The binder covers a patch of the target built mainly from loops, with helix surface along one side and short stretches of strand beneath. Its middle is greasy and aromatic, centred on a tryptophan, with prolines, a phenylalanine and a methionine nearby. Charged residues of both signs ring this centre, and several exposed backbone groups can accept or offer hydrogen bonds. The target is a DUF2291 domain-containing protein, and the sequence shown may be one domain of it. The binder is a 68-residue minibinder made of three helices.

Every structure here is a model and every outcome a computed forecast drawn from such models; nothing was measured.

Target sequence: MSMRIALAAAVMLTLSGCRIVSQQKLAELQAPVNPHLAQAGEIYRQQIAPQVVNSALPLAELMKRIEQAKDFDGACQQLGYRAQPEFPCHFTTVVSGEIVAINSRSRSGRVTIKPDGAPLGAVEVQIGPVYRGTVLRDGYRGLNYGDFNDQTLFGEFGKAINQASIEGLGGFKPTVGEKITVYGVFSSWQMPAEPLLLTPVRIQPQGGL

Starting binder sequence: SAAELQARMDQAFERLLERLKRENRARGGSPAAEEKLLDRARRYYDFQVAATKGNPEAARNFLGFLEQ

Backbone model:
């Protein structure tokens, strides 16, 4: 094969795919890797998960403090986080309770726990293999959209953080009747109410009794 | 398709708005507080739709958040 034939083939291949899919693909293939995205697993393990664990309030106490605030915006400023005023507020919490239901029919697996002491009858806990939402990214105080300035990269960072959490659950195998303690993040637009969806950074099974 | 996914997100968002209305009214919230809450939720929705544009997996993840 001559060099001229190989060069012509390469040129034809580059022309054939560009118009409909290639604008997105070309940007992905040629965009510089964002350093935060490249390090998402380390950021999760070293910063996001520890931040959640260290700042978590028991759910009953958290809800009491939210109710005692003058308004929800003040509650969020004191007790939660959001990068922009239009976002729901993100709260870190720790919840203990008994697993009363397991839903793993879809890839968005979850368990329902009956929480100890909180003024809710149920809390939903995501267990994977896919999480709904990006609350682990959005609840983290260290990074926000401005550190990416690209909606696709910011979205992929959220996905990478979710995947890091799922991997960190270590193959948790829920059983109805098992008591667990969950450290995690949920979002709320107003006073937390059912359904409350908790995205975990740590699940500590207390079952086996 | 992208159009089907967008339609599903719109429907799920409408259900979220109805839930927020019910919760606010159940707590005795004012019509003014409700209007502010729904306006905030709409701005958030518009941001997330833009943030997931061109990324079907991220859009499905956002849809899952809306459908919870």
């Amino acid at each position: 094969m001559s060099m001229r034939i190989a060069l012509a083939a390469a040129v034809m291949l580059t022309l054939s795919g560009c118009r409909i899919v290639s604008q997105q693909k070309l940007a992905e293939l040629q965009a510089p890797v964002n350093p935060h995205l490249a390090q998402a697993g380390e950021i999760y393990r070293q910063q996001i998960a520890p931040q959640v664990v260290n700042s978590a309030l028991p759910l009953a106490e958290l809800m009491k403090r939210i109710e005692q605030a003058k308004d929800f915006d003040g509650a969020c400023q004191q007790l939660g986080y959001r990068a922009q005023p239009e976002f729901p507020c993100h709260f870190t919490t720790v919840v203990s309770g008994e697993i009363v239901a397991i839903n793993s029919r879809s890839r968005s697996g979850r368990v329902t726990i009956k929480p100890d002491g909180a003024p809710l009858g149920a809390v939903e806990v995501q267990i994977g293999p896919v999480y709904r939402g990006t609350v682990l990214r959005d609840g983290y105080r260290g990074l926000n959209y401005g550190d990416f300035n690209d909606q696709t990269l910011f979205g992929e960072f959220g996905k990478a953080i979710n995947q890091a959490s799922i991997e960190g659950l270590g193959g948790f195998k829920p059983t109805v009747g098992e008591k667990i303690t969950v450290y995690g993040v949920f979002s709320s637009w107003q006073m937390p109410a059912e359904p409350l969806l908790l995205t975990p950074v740590r699940i500590q099974p207390q079952g086996g009794l | 398709s992208a159009a089907e996914l967008q339609a599903r997100m719109d429907q799920a968002f409408e259900r979220l708005l109805e839930r927020l209305k019910r919760e606010n009214r159940a707590r005795g919230g004012s019509p003014a507080a409700e209007e502010k809450l729904l306006d905030r939720a709409r701005r958030y929705y518009d941001f997330q739709v833009a943030a997931t544009k061109g990324n079907p997996e991220a859009a499905r993840n956002f849809l899952g958040f809306l459908e919870q």

In the starting model, binder helices 1 and 2 enclosed target Trp189: Leu20, Leu37, Arg40, Ala41 and Tyr44 all lay against it. Tyr44 also reached target Glu86, Phe87 and Pro88, and binder Lys36 paired with target Asp73. Helix 3 ran past target Lys159, Arg132 and Gly133. This starting design was the first baseline. Each trial below was compared with the baseline of its moment, and a replacement was carried forward only when the text says so.

## Trial 1: E67V

Position 67 lies near the end of binder helix 3, at the rim of the interface. Glu67 made only slight contact with target Arg132. The replacement exchanged its negative charge for a small, greasy side chain.

Predicted binding was essentially unchanged, and the baseline stayed as it was. Val67 made the same marginal contact with Arg132, while the backbone hydrogen bond from binder Ala51 to target Gln151 disappeared. Glu67 was probably too peripheral for its charge to count for much, even beside an arginine.

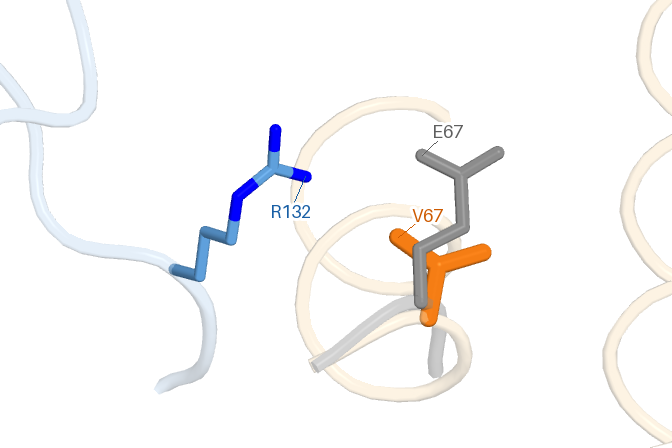
Close-up of E67V beside target Arg132, with the old side chain in gray, the new one in orange and the target residue in blue. Only one of the repeated predictions is pictured each time, with dashes for its possible hydrogen bonds; only those that persist from model to model count as bonds in the text.

## Trial 2: E23Q/N24H

Both positions are on binder helix 1, near the target loop that runs from Gln190 to Pro195. Glu23 hydrogen-bonded to target Gln190, and Asn24 just grazed the same residue. The new side chains were a neutral amide at 23 and an imidazole ring at 24.

The pair was predicted to improve binding and became the baseline. Gln23 kept the bond to Gln190 and added one to the backbone of target Glu194; His24 touched Gln190 as lightly as Asn24 had. An uncharged amide plausibly suits the neighborhood of an acidic residue better than a carboxylate does, though the two replacements were never separated.

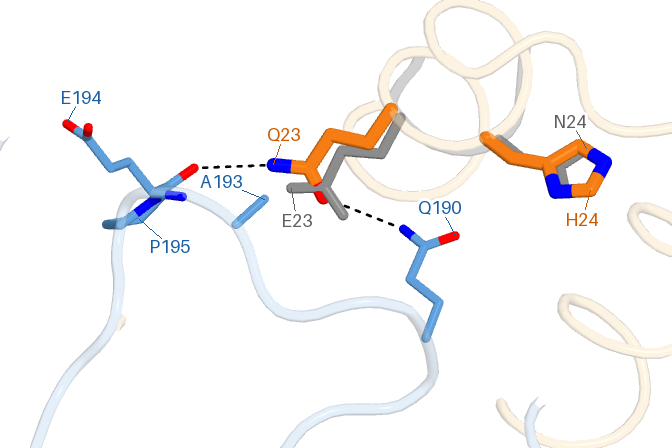
Close-up of E23Q/N24H near target Gln190, Ala193, Glu194 and Pro195.

## Trial 3: A41M/Y44L/F47L

These three positions are on binder helix 2, facing the greasy center. Ala41 sat against target Trp189. Tyr44 lay across target Glu86, Phe87, Pro88 and Trp189, and Phe47 was stacked near Phe87. The trial lengthened the first side chain and removed both aromatic rings.

The triple was predicted to impair binding severely, so the baseline was kept. The binder settled in a shifted pose. Met41 still met Trp189, but Leu44 no longer reached Pro88, and Leu47 lost Phe87 and only brushed target Ala9. Arg40 also lost its salt bridge with target Asp73. Losing two broad aromatic faces from a greasy, aromatic site may have loosened the fit, but the share of each replacement is unknown.

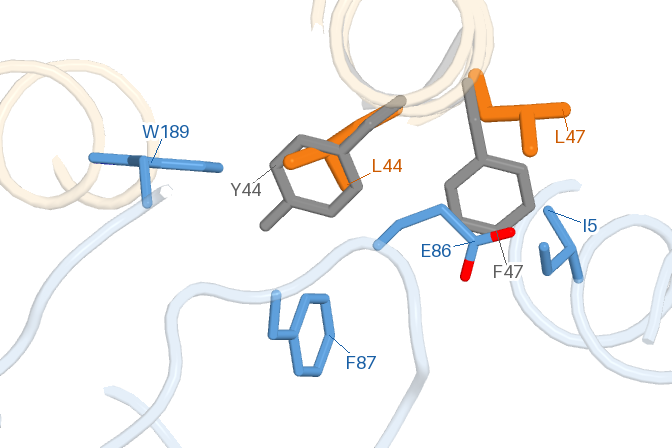
Close-up of Y44L and F47L near target Ile5, Glu86, Phe87 and Trp189, with the old binder laid onto the new pose.

## Trial 4: R40W/K53S/G64P

Arg40, on binder helix 2, did several jobs at once. It paired with target Asp73, hydrogen-bonded to the backbone of target Pro85, and lay against Glu86 and Trp189, despite having the like-charged Arg82 close by. Lys53, in a loop, had no steady contact with the target, and Gly64 on helix 3 only skimmed target Arg132. They became tryptophan, serine and proline.

Here the forecast was a large loss, and the baseline stood. Trp40 rested on Arg82 and Trp189 but had neither the salt bridge nor the bond to Pro85. Pro64 gained a firmer contact with Arg132, while binder Asn61 came away from target Gly133. A likely factor is that tryptophan cannot replace arginine's positive charge opposite an aspartate, although proline within a helix could also have done harm.

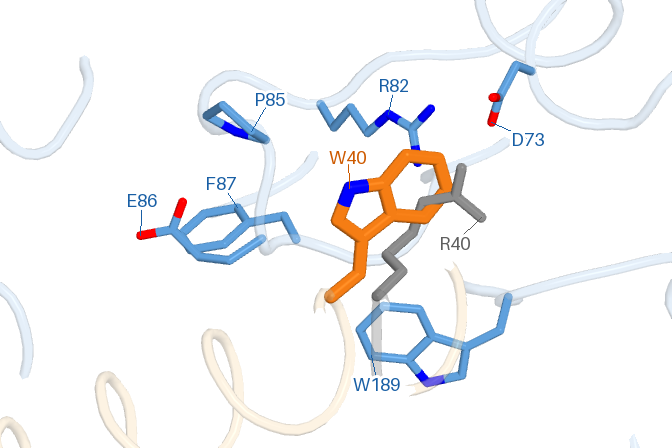
Close-up of R40W near target Asp73, Arg82, Pro85, Glu86, Phe87 and Trp189.

## Trial 5: R27Y

Arg27 sits on binder helix 1, where its long side chain lay along target Met191. A tyrosine took its place, trading a flexible, charged chain for a rigid, neutral ring.

This replacement was predicted to impair binding, and the baseline did not change. Tyr27 still covered Met191, so the contacts alone do not account for the drop.

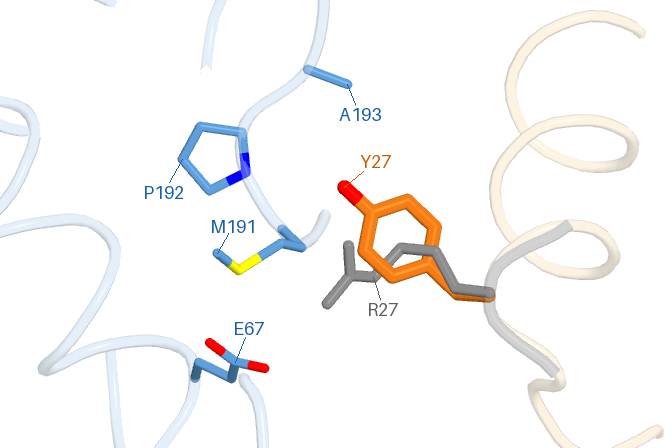
Close-up of R27Y near target Glu67, Met191, Pro192 and Ala193.

## Trial 6: R43Q/E57Q/E67W

Arg43, on binder helix 2, lay against target Glu86. Glu57, on helix 3, formed a salt bridge with target Lys159 but also sat close to the like-charged Glu156. Glu67 again made its marginal contact with Arg132. The first two became glutamine and the third tryptophan.

Taken together, the replacements left predicted binding about level, and the baseline remained in place. Gln43 still rested on Glu86, Gln57 hydrogen-bonded to Lys159 in place of the salt bridge, and Trp67 touched Arg132 no more than glutamate had. At position 57, losing an attraction to lysine may have been offset by losing a repulsion from glutamate.

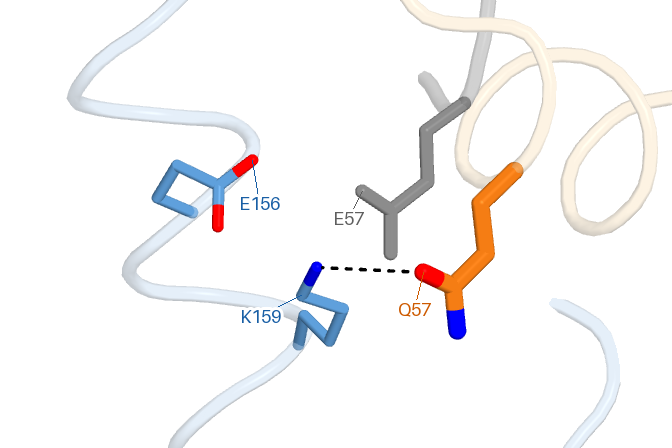
Close-up of E57Q near target Glu156 and Lys159.

## Trial 7: R40Q/A41E

This trial returned to the middle of binder helix 2. Arg40 held the contacts described in trial 4, and its neighbor Ala41 was tucked against target Trp189. Glutamine replaced the arginine, and glutamate replaced the alanine.

The pair was predicted to impair binding by a wide margin and was not carried forward. Gln40 kept the hydrogen bond to the backbone of Pro85 and the contact with Glu86, but lost Asp73 and Trp189. Glu41 still touched Trp189, and Gln23 lost its bond to Glu194. The missing positive charge opposite Asp73 and a new negative charge against a greasy ring are both plausible causes, and the trial cannot separate them.

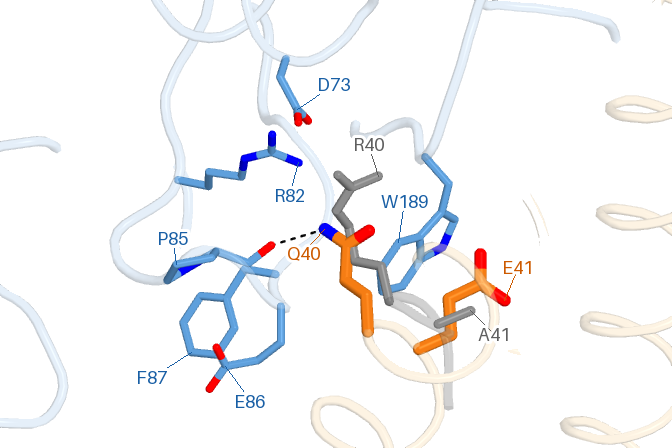
Close-up of R40Q/A41E near target Asp73, Arg82, Pro85, Glu86, Phe87 and Trp189.

## Trial 8: L37A/G64K/F65L

Leu37, on binder helix 2, packed on target Trp189. On helix 3, Gly64 skimmed target Arg132, and Phe65 lay against Gly133 and Trp189. The replacements shortened Leu37 to alanine, put a lysine at 64 and exchanged the ring at 65 for leucine.

A large loss was predicted, leaving the baseline untouched. Ala37 made only faint contact with Trp189 and Gln190, Lys64 found no steady partner, and Leu65 kept Gly133 but not Trp189. Arg40 picked up new contacts, yet Gln23 lost its bond to Glu194 and Phe47 came away from Phe87. Less greasy cover over the tryptophan is a reasonable explanation, shared between positions 37 and 65.

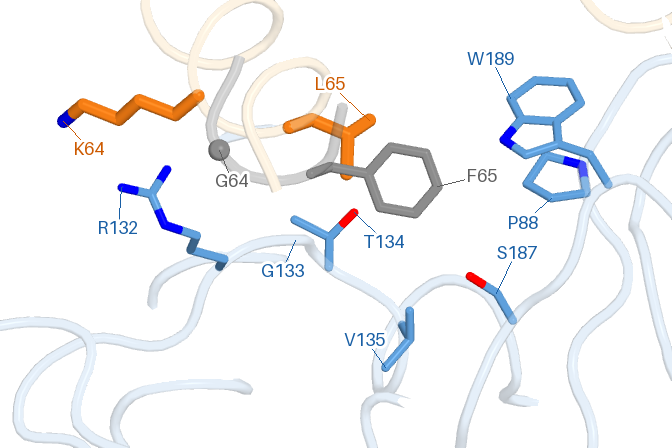
Close-up of G64K and F65L near target Pro88, Arg132, Gly133, Thr134, Val135, Ser187 and Trp189.

## Trial 9: R19E/Q23P

Both residues are on binder helix 1. Arg19 made slight contact with target Pro195, while Gln23 hydrogen-bonded to Gln190 and to the backbone of Glu194. The first became glutamate, the second proline.

Binding was predicted to suffer, and the baseline held. Glu19 had no steady contact, and Pro23 merely grazed Gln190, with both hydrogen bonds gone. Proline's side chain cannot form such bonds, which probably contributed, though R19E may have played a part.

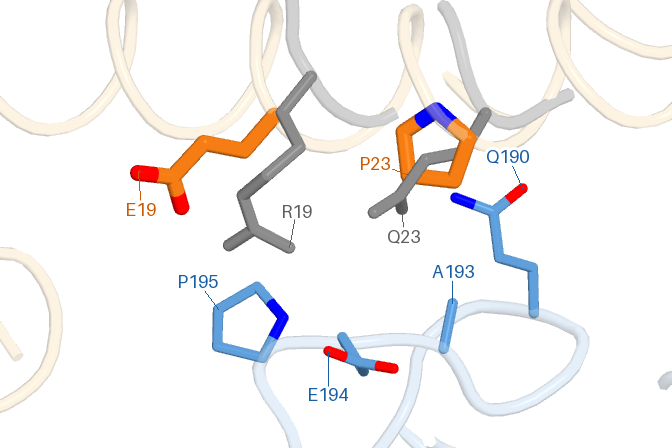
Close-up of R19E/Q23P near target Gln190, Ala193, Glu194 and Pro195.

## Trial 10: Q23I/H24T/Y44D

Gln23 held the same two hydrogen bonds, His24 skimmed Gln190, and Tyr44 spanned Glu86, Phe87, Pro88 and Trp189. In their places came isoleucine, threonine and aspartate.

The predicted loss was again large, and the baseline was retained. The model did not place this variant reliably on the target, so its new contacts cannot be described. A small, negatively charged side chain at 44 would be expected to fit poorly beside Glu86 and the aromatic residues, but the other two replacements may share the blame.

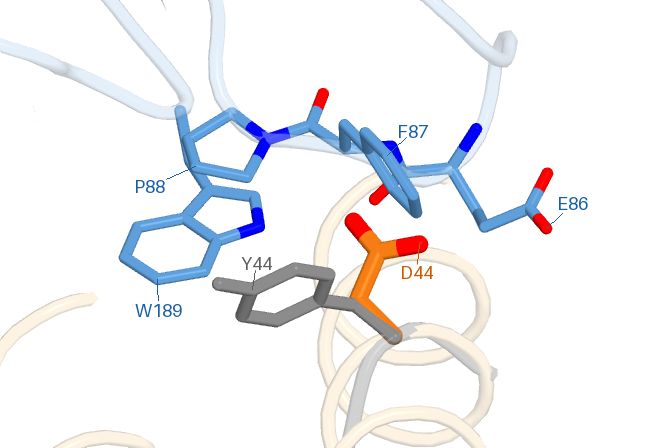
Close-up of Y44D near target Glu86, Phe87, Pro88 and Trp189, with the variant laid onto the earlier design's pose.

## Trial 11: A3D/F47M/R60E

Of these positions, only 47 had a steady contact: Phe47, on binder helix 2, lay against target Phe87. Ala3 on helix 1 and Arg60 on helix 3 had none. The trial brought in aspartate at 3, methionine at 47 and glutamate at 60.

The combination was predicted to improve binding, and it became the baseline. Met47 touched both Glu86 and Phe87, and nearby Arg43 formed a salt bridge with Glu86. Asp3 and Glu60 still had no steady contact. Methionine is greasy and flexible, which may have helped it fit here, but the gain belongs to the set as a whole.

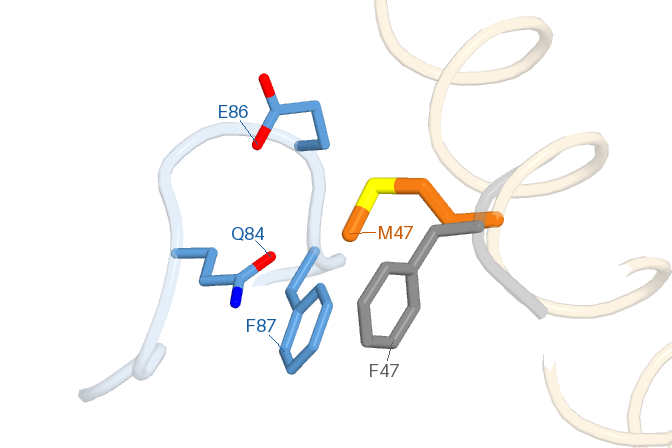
Close-up of F47M near target Gln84, Glu86 and Phe87.

## Trial 12: L16F

Leu16, on binder helix 1, was one of the greasy residues against target Trp189. Phenylalanine kept the greasy character but added bulk and a flat ring.

The change was predicted to impair binding, and the baseline carried on without it. Phe16 still packed on Trp189, and helix 3 even gained contacts, with Asn61 and Phe65 meeting Arg132 and Phe65 also reaching Val135. Those additions do not explain the decline; the larger ring may simply have fitted less well.

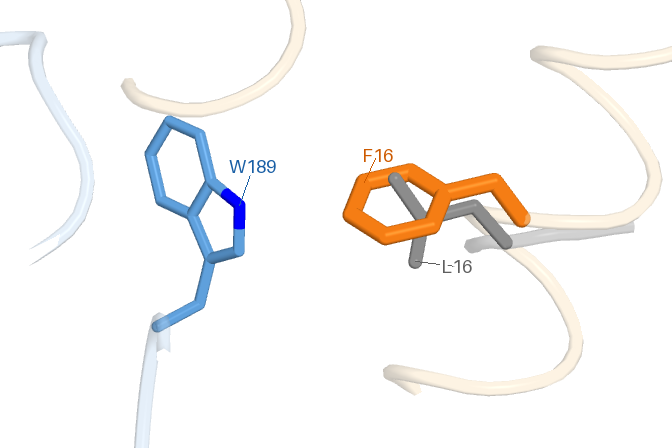
Close-up of L16F against target Trp189.

## Trial 13: A58Q

Position 58 is on binder helix 3, facing a helical part of the target. Ala58 was too short to make any steady contact there. Glutamine added length and a polar amide.

This single replacement was predicted to improve binding and was carried forward as the baseline. Gln58 hydrogen-bonded to the backbone of target Thr152 and lay against Gly155. Elsewhere, Leu37 gained contact with Gln190, and Asn61 with Arg132. A longer polar side chain probably filled a gap that alanine had left open.

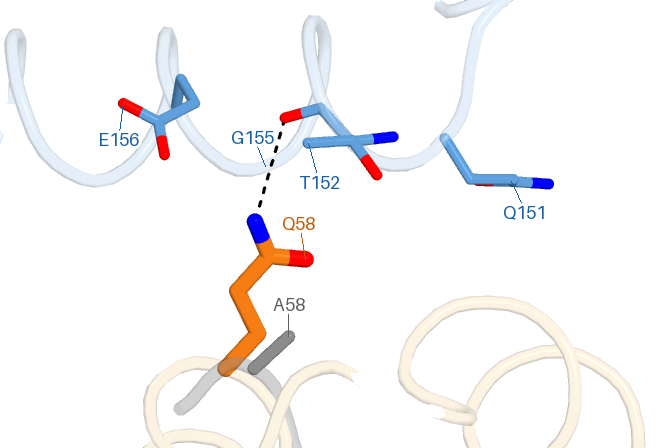
Close-up of A58Q near target Gln151, Thr152, Gly155 and Glu156.

## Trial 14: L20N/A51S/E60D

Leu20, on binder helix 1, packed on target Trp189 and Gln190, and its backbone hydrogen-bonded to Gln190. Ala51, on helix 2, rested on Gln151, and Glu60 only grazed Arg132. They became asparagine, serine and aspartate.

Predicted binding hardly moved, so the baseline was left alone. Asn20 stayed on Trp189 and added a side-chain hydrogen bond to Gln190, Ser51 kept its contact, and Asp60 formed a salt bridge with Arg132. Against that, Gln23 lost its bond to Gln190 and Phe65 its contact with Trp189. Gains in polar contact may have balanced losses elsewhere.

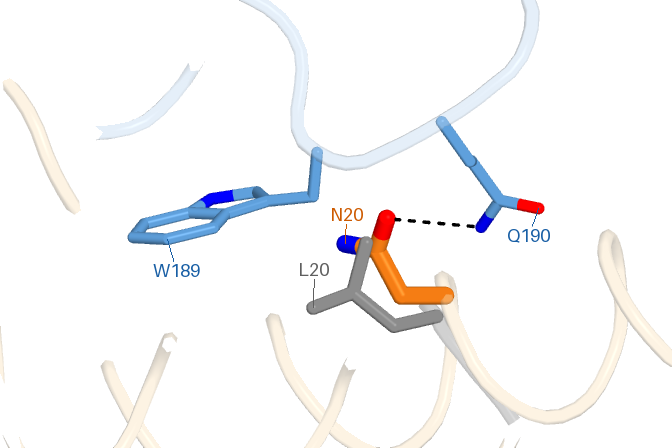
Close-up of L20N near target Trp189 and Gln190.

## Trial 15: Q58H

Gln58 now held its hydrogen bond to the backbone of Thr152 and its contact with Gly155. Histidine took its place, still polar but shorter in reach and built around a ring.

The replacement was predicted to impair binding, and the baseline kept its glutamine. His58 lost both contacts and only skimmed Gln151. A new salt bridge between binder Glu67 and target Arg132 did not make up for this. Polarity alone was apparently not enough at 58; shape and reach seem to matter too.

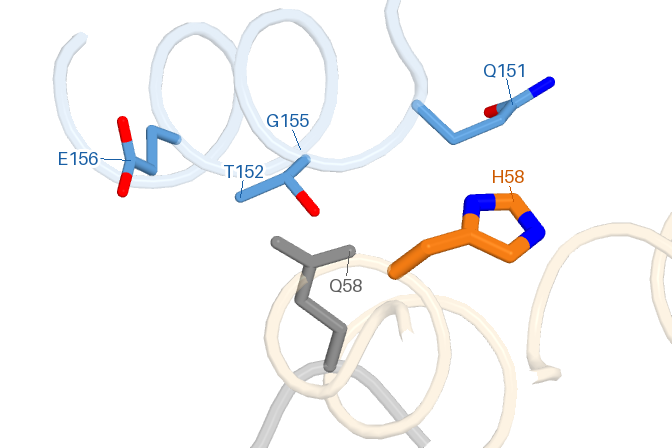
Close-up of Q58H near target Gln151, Thr152, Gly155 and Glu156.

## Trial 16: R27H/Q58A

In the current baseline, Arg27 hydrogen-bonded to target Gln190 and packed on both Gln190 and Met191. Gln58 held Thr152 and Gly155 as before. Histidine replaced the arginine, and alanine returned at 58.

The pair was predicted to impair binding strongly and was set aside. His27 kept only Met191, Ala58 had no steady contact, and Arg40 came away from Trp189. Both new side chains are shorter, so lost reach is a likely common factor, with the split between them unresolved.

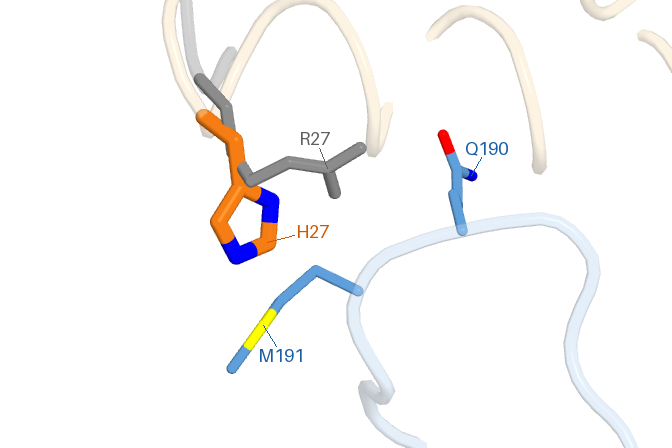
Close-up of R27H near target Gln190 and Met191.

## The best design and what this target wants

The best design was the one from trial 13. It differed from the start by A3D, E23Q, N24H, F47M, A58Q and R60E, and its predicted binding was far better than the starting design's.

Final binder sequence: SADELQARMDQAFERLLERLKRQHRARGGSPAAEEKLLDRARRYYDMQVAATKGNPEQAENFLGFLEQ

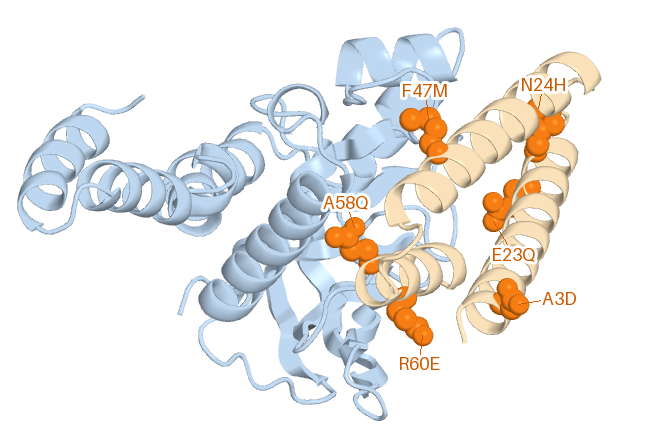
The whole final complex, with the target in pale blue, the binder in pale orange and the side chains that differ from the start shown as orange spheres.

The predictions favor a greasy cover over target Trp189, supplied by binder Leu16, Leu20, Leu37, Ala41, Tyr44 and Phe65. Size matters as well as greasiness: phenylalanine at 16 was predicted to be worse on its own. Position 20 looked more forgiving, since asparagine was tolerated there within a set. At 44, the predictions favor keeping the tyrosine; the sets containing leucine or aspartate both fared far worse, though neither isolated that position. At 47, methionine came with a gain, but in company.

Around this center, they favor side chains matched to their polar neighbors. Arginine at 40 can pair with Asp73 and bond to the backbone of Pro85, and both sets that removed it lost heavily. Arginine at 27 is favored over tyrosine, and probably over histidine. Glutamine at 23 suits Gln190 and the backbone of Glu194. Glutamine at 58 has the clearest support, having beaten both alanine and histidine in single replacements.

Positions 43, 57 and 67 appear more tolerant. What the predictions advise against is trimming the cover over Trp189, placing negative charge against the greasy center, giving up the positive charge at 40, and putting proline at 23 or 64, with the caveat that most of these warnings come from replacements tried together.